Designing a minibinder against Gar1

The starting design was a 91-residue minibinder set against Gar1, an H/ACA RNA-protein complex protein from a Thermoprotei archaeon. All structures and binding outcomes here came from computation, and none was measured.

Target sequence: MRRLGKALHELRSGLLLVKPTASLRPASLLQLKVLNRDGKEVGEVFDVIGSTWSPYVVVKLHRSGVDKELYVEEPRGAKPSRGGRRGRSRH

Starting design: QGPQYYGMQSVPKPKNAEVNRLLQELGMLVHYYIEELPEKYYDEVFDIVLKVHSILSNPNASDEEKIKALKKQIKKMKKIIKKAEEEAAAQ

Folding the sequences together gives this model.
Amino acid sequence: MRRLGKALHELRSGLLLVKPTASLRPASLLQLKVLNRDGKEVGEVFDVIGSTWSPYVVVKLHRSGVDKELYVEEPRGAKPSRGGRRGRSRH
Amino acid sequence: QGPQYYGMQSVPKPKNAEVNRLLQELGMLVHYYIEELPEKYYDEVFDIVLKVHSILSNPNASDEEKIKALKKQIKKMKKIIKKAEEEAAAQ
């Protein structure tokens, strides 16, 4: 799992406003499962709003009372952070 | 990256120029005021955000219907801002 960012405000509509880390690409976050630090699913990314330079993430929560630090489950086929060859691992 | 764009990553950028202009106006209002508004207004602001998502995601809505609906949400957002400013002035 990858760090999403910090919860700013929990809304009664079941939404959570999150300030994402600067290293995340906003479009890649859509519909990802949002996890707490223990890896438990707490919601999913509903949308990313605001300016392209200072975005906010809107999470649709399954339940209220989430931790301040939030994470996302990476989709299959996420790019390796290391450059060079592409693809899945080999034996 | 491009110029500053106020949008919703979950929906395509509107092709109609007036729909896009209205989306930019509303997105800018939300972006500028989200940290300025008292907490009690956040639920109303995010009801507007959800409604805009619904408006833009409707495949059966004409551009003219989207324009009318977006203008309504902009009026709602401006009313929230006016109420908040009046409260701040009364302090």

The binder sat across the target's strands using an N-terminal loop and two helices. In the loop, Q4 and Y6 lay against target S51, while Q9 and S10 hydrogen bonded to target V48 and D47, respectively. Helix 1 placed I34 and E35 at target Y56, and E39, between the helices, touched target H9. In helix 2, D43 formed a salt bridge with target R12, and binder F46 rested on the target's hydrophobic L11, L15, L17 and I49. Both chains had an F46 and a D47. Substitutions always refer to the binder, and each design was compared with the baseline, the best design up to that point.

Q1E, at the tip of the N-terminal loop, left predicted binding about the same. Glutamine had only grazed target W53, and glutamate found no lasting partner, so the added charge probably had little to act on. The baseline stayed.

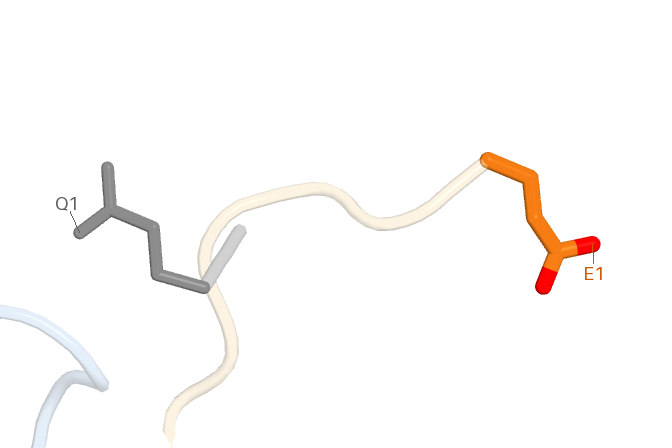
Q1E, with the old binder laid onto the new pose and no target residue near enough to draw; close-ups show old side chains in gray, new ones in orange and target residues in blue. Here and below, any dashes link polar atoms that lie close in one sampled model; the text counts only contacts that most of the models share.

Y5F with E39A also made no appreciable predicted difference, and neither was kept. Phenylalanine brushed target G50, S51 and T52 just as tyrosine had, while alanine gave up most of the contact with target H9. The tyrosine hydroxyl and the long acidic side chain both seemed dispensable here.

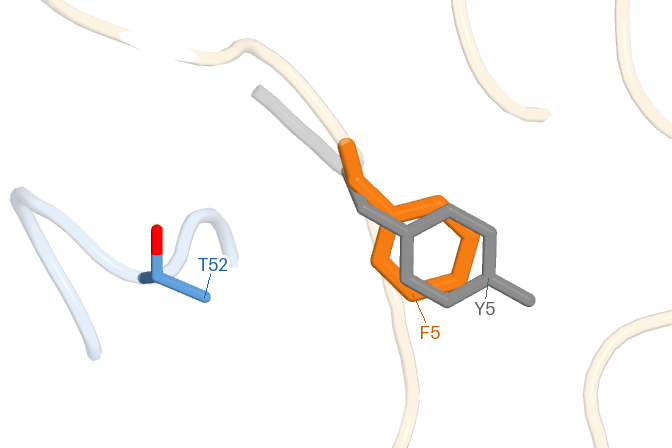
Y5F beside target T52.

D47L, in helix 2, brought a predicted loss. The aspartate had only skimmed target S13, and the leucine design could not be placed reliably on the target. So faint a contact did not explain the result, though a hydrophobic group may have suited this polar edge poorly.

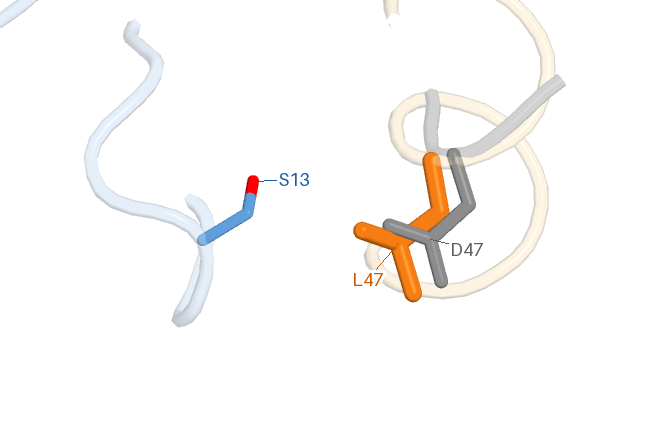
D47L near target S13.

Y42A, also in helix 2, gave a predicted gain and became the baseline. Alanine lay against target H9, as tyrosine had. Elsewhere, binder P3 gained contact with target W53, and binder E35 gained a hydrogen bond to target S54. This single substitution showed that the ring was unnecessary in the model; removing its bulk may have let the binder settle more comfortably.

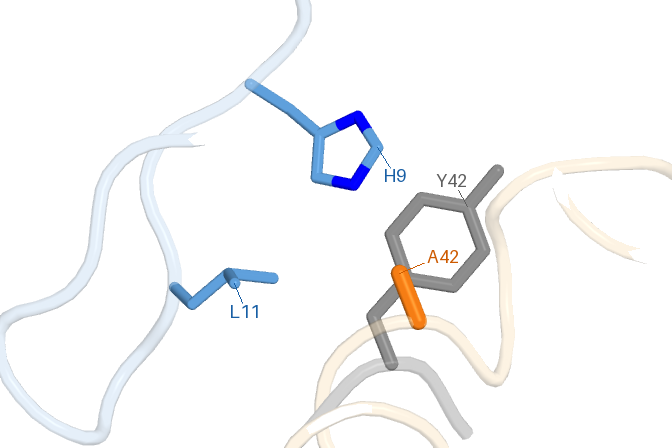
Y42A with target H9 and L11.

Y5E and M8R together produced a large predicted loss. Both loop residues had made only glancing contacts, Y5 with target G50 through T52 and M8 with target D47 and V48. No dependable pose emerged afterward. Two new charges may have unsettled the loop, but their effects could not be separated.

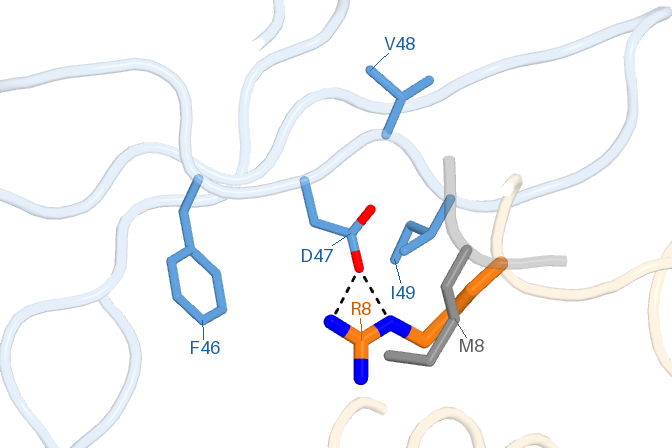
M8R near target F46, D47, V48 and I49.

P3S in the loop and V30W in helix 1 led to a predicted loss. Proline had rested on target W53, with backbone hydrogen bonding involving target T52 and W53, whereas serine merely brushed T52. Tryptophan found no stable contact where valine had grazed target I49. Losing a rigid ring against an aromatic partner was one plausible cost, and a bulky group with nothing to pack against was another.

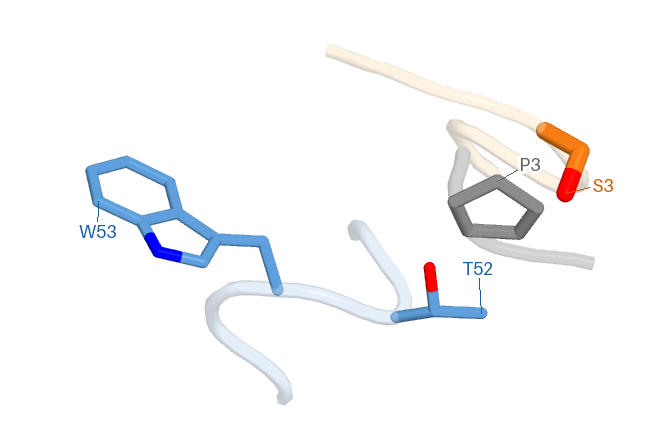
P3S with target T52 and W53.

For E39D with D43A, the outcome was a large predicted loss. E39 had hydrogen bonded to target H9, and D43 had lain against target R12 and bonded to its backbone. The new design had no reliable pose. Since position 39 had tolerated alanine earlier, removal of the D43 carboxylate was the likelier cause, although it was not isolated.

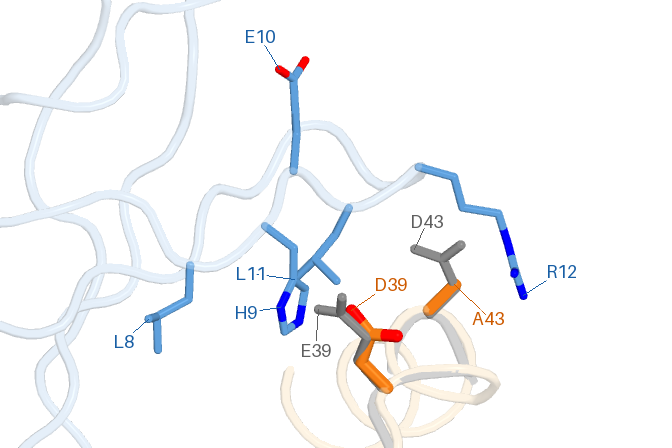
D43A and E39D near target L8 through R12, with the variant laid onto the earlier design's pose.

Combining E39S with the helix 2 substitutions D47E and K51E gave a predicted loss. Serine gave up the hydrogen bond to target H9. Glutamate at 47 preserved the salt bridge that aspartate made to target R12 in this baseline, and position 51 had no lasting contact either way. Binder E35 also lost its bond to target S54 and its packing on Y56. No one substitution could be blamed.

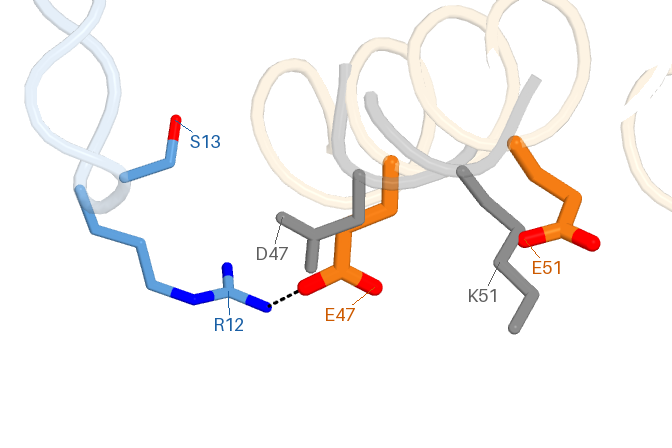
D47E and K51E, with target R12 and S13.

L50M, in helix 2, resulted in a predicted loss. Methionine touched target L15 and F46 just as leucine had, so the local contacts offered no explanation. Binder E35 lost its bond to target S54, and the more flexible methionine may have supported the pose less well than branched leucine.

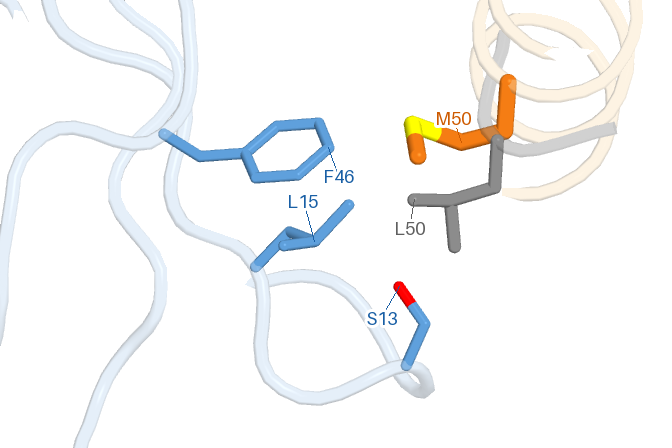
L50M with target S13, L15 and F46.

Y5H with E35W registered a predicted loss. Histidine remained marginal at target G50 and S51. Tryptophan spread over target L8, K19 and Y56 and kept a hydrogen bond to Y56, but dropped glutamate's bond to S54. Binder Y6 and L50 lost packing too. A broader contact at one position evidently did not ensure a better interface.

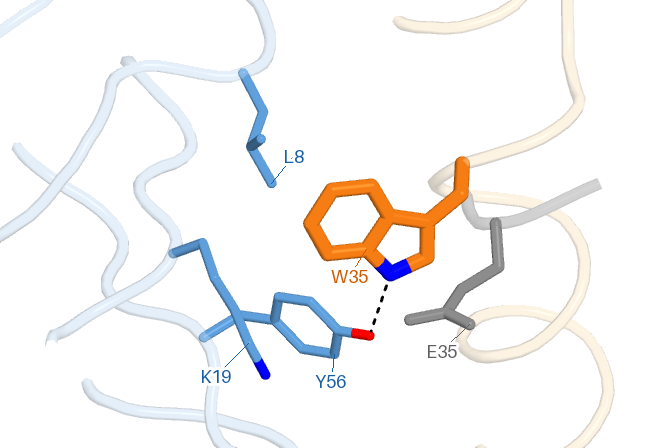
E35W with target L8, K19 and Y56, the old binder laid onto the new pose.

Pairing Q1R with F46I yielded a predicted loss. Position 1 held no lasting contact before or after. In helix 2, phenylalanine had spanned target L11, L17 and I49, but isoleucine reached only L11. Poorer coverage of this hydrophobic patch was the most natural reading, though the two substitutions came together.

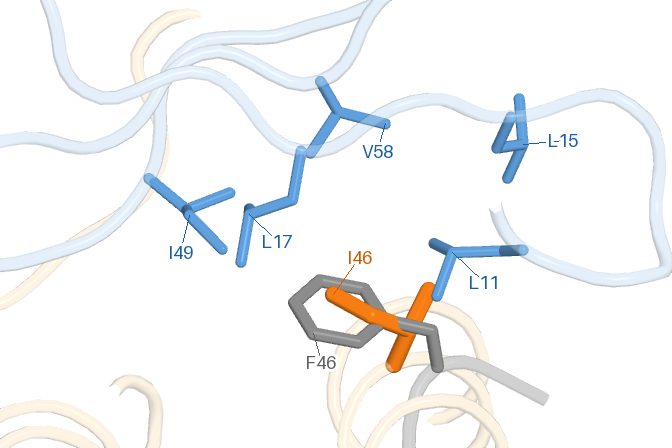
F46I with target L11, L15, L17, I49 and V58.

Q1M, Y6L and F46I together caused a large predicted loss. Position 1 stayed free, and isoleucine again reached only target L11. Tyrosine at 6 had lain on target G50 and S51, while leucine touched P26, I49 through T52 and P55 and formed a backbone hydrogen bond with G50. Those added contacts did not rescue the design and may have reflected a less favorable loop arrangement.

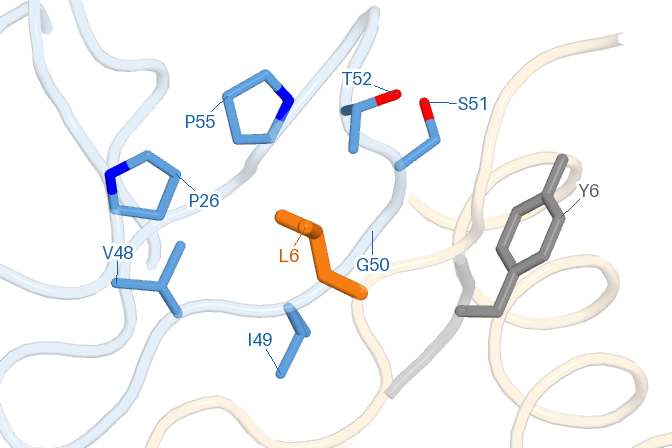
Y6L with target P26, V48 through T52 and P55.

With Q4M and E35H, the result was a predicted loss. Methionine settled on target W53, which glutamine had only grazed. Histidine kept the hydrogen bond to target Y56 but lost glutamate's packing there and its bond to S54. As with tryptophan, the bond to Y56 survived, hinting that the carboxylate offered something more.

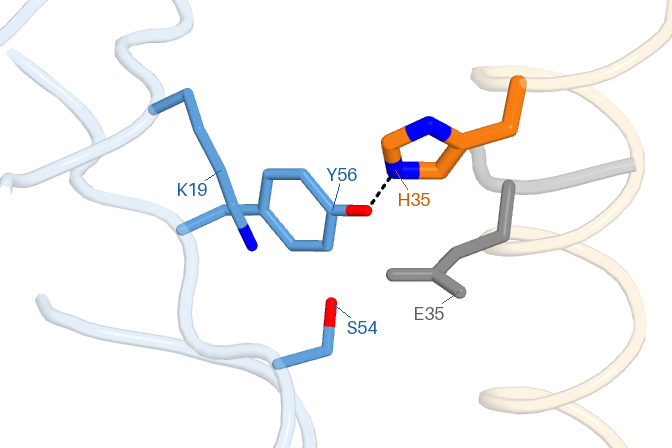
E35H with target K19, S54 and Y56.

H31F in helix 1, with F46Y and H53R in helix 2, delivered a predicted gain, and all three entered the baseline. Phenylalanine extended histidine's contact with target Y56 to I49 and G50. Tyrosine lay on target L11, R12 and L15 and hydrogen bonded to target D47. Arginine traded histidine's packing on target F46 for a salt bridge to that same aspartate. An aromatic ring with a polar tip and a nearby positive charge plausibly suited an acid bordering a hydrophobic patch, but the credit belonged to the set.

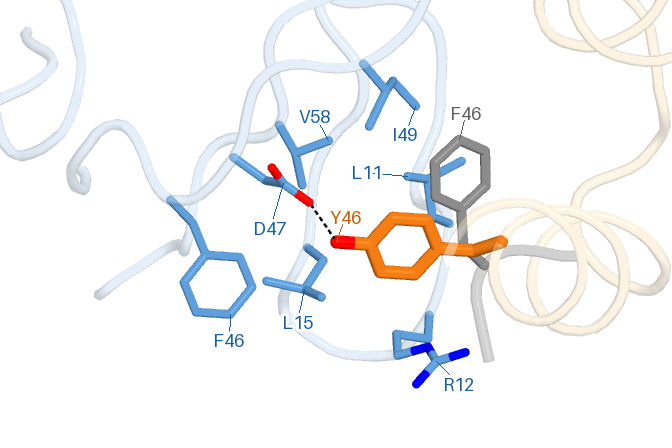
F46Y with target L11, R12, L15, F46, D47, I49 and V58.

E39S, together with E44D in helix 2, gave a predicted gain, and both were carried forward. Glutamate at 39 had touched target H9 and bonded to the backbone of target E10; serine hydrogen bonded to H9 instead. Position 44 had no lasting contact in either form, while binder D43 regained its bond to the backbone of target R12. E39S had appeared earlier in a losing combination, so its value apparently depended on its companions and the baseline.

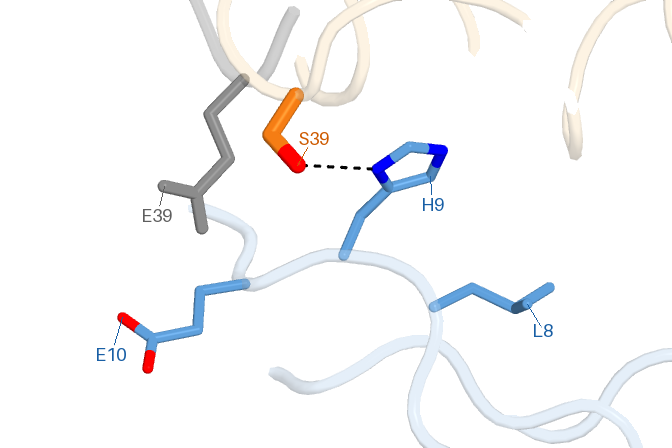
E39S with target L8, H9 and E10.

S10Q in the N-terminal loop and L37F between the helices produced a predicted gain and formed the new baseline. Serine had by then lost any stable contact, whereas the longer glutamine hydrogen bonded to target D47 and the backbone of V48. Position 37 only brushed target H9 either way. The pose shifted: binder G7 paired with the backbone of target T52, binder Q9 lay on target V48 and I49, and binder F31 left its earlier partners. The contacts pointed toward glutamine, without excluding a role for F37.

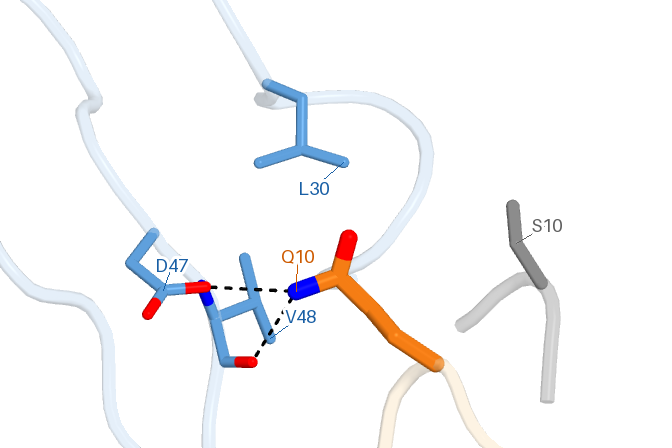
S10Q with target L30, D47 and V48, the old binder laid onto the new pose.

Y6L with E35Y came out as a predicted loss. Tyrosine at 6 now rested on target W53, and leucine merely grazed G50. At 35, tyrosine packed against target L8 and Y56, replacing glutamate's salt bridge to K19 and hydrogen bond to Y56. Either the lost aromatic contact or the lost charge pair could have mattered.

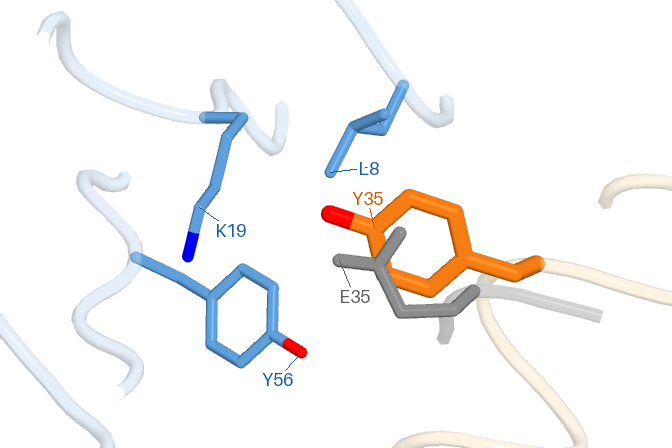
E35Y with target L8, K19 and Y56.

Q10L with L50F led to a large predicted loss. Leucine's side chain could not make glutamine's hydrogen bonds to target D47 and V48, and it only skimmed T52. Phenylalanine at 50 found no lasting contact where leucine had brushed target R12 and D47. The pose moved and the loop contacts of binder G7 and Q9 loosened, consistent with Q10 acting as an anchor, though L50F may have contributed.

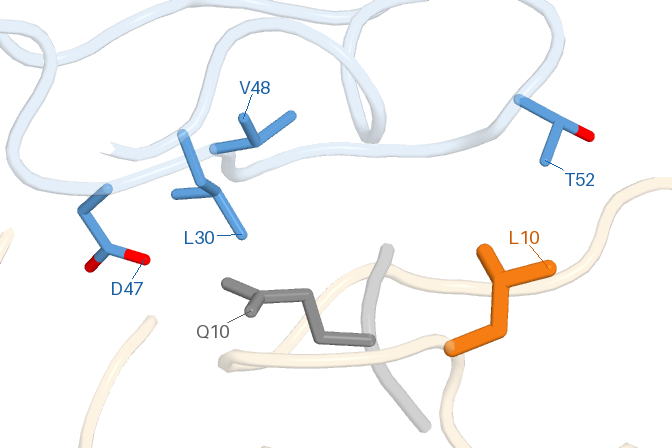
Q10L with target L30, D47, V48 and T52.

Y5M and E35L brought a large predicted loss, leaving no trustworthy pose. Y5 had only grazed target T52, while E35 had engaged target K19 and Y56 through polar interactions that leucine could not supply. Their removal was the more apparent cause, but the ring at 5 may also have helped shape the loop.

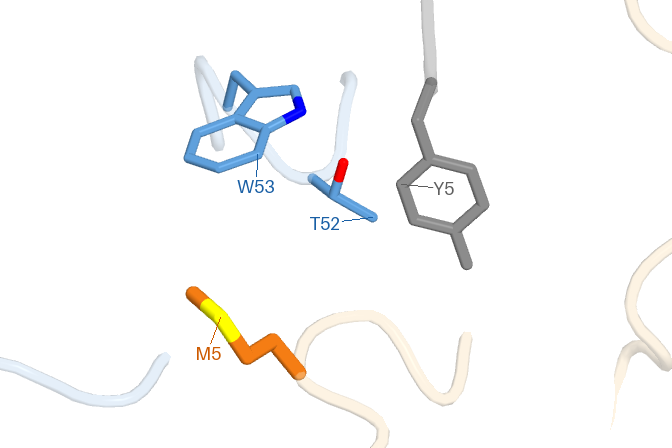
Y5M near target T52 and W53, with the variant laid onto the earlier design's pose.

The best design overall carried S10Q, H31F, L37F, E39S, Y42A, E44D, F46Y and H53R. It showed a large predicted gain over the start, and its interface was modelled with confidence.

Final design: QGPQYYGMQQVPKPKNAEVNRLLQELGMLVFYYIEEFPSKYADDVYDIVLKVRSILSNPNASDEEKIKALKKQIKKMKKIIKKAEEEAAAQ

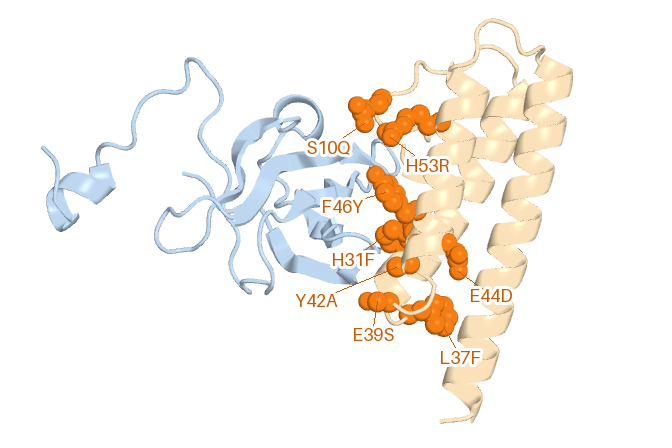
The whole final complex, with the target in pale blue, the binder in pale orange and side chains that differ from the start as orange spheres.

The predictions favored a binder that covered the target's hydrophobic strand surface and met the charges around it. In helix 2, that meant an aromatic residue at 46, best represented by tyrosine over target L11, I49 and V58, with binder V49 adding contact to I49. It also meant acids at binder 43 and 47 for target R12, and arginine at 53 for target D47. Around target H9, they favored small residues, alanine at 42 and serine at 39. In helix 1, binder I34 covered target L17 and Y56, F31 rested on target S54, and glutamate at 35 served target K19 and Y56. In the loop, glutamines at 9 and 10 and the backbone of G7 held target D47 through T52, with binder Y6 on target W53.

The predictions disfavored leucine at binder 47 and methionine at 50, each tested alone. With less certainty, since the substitutions came in combinations, they argued against replacing E35, D43 or Q10, against trading the rings at 6 and 46 for aliphatic side chains, and against adding charges at 5 and 8.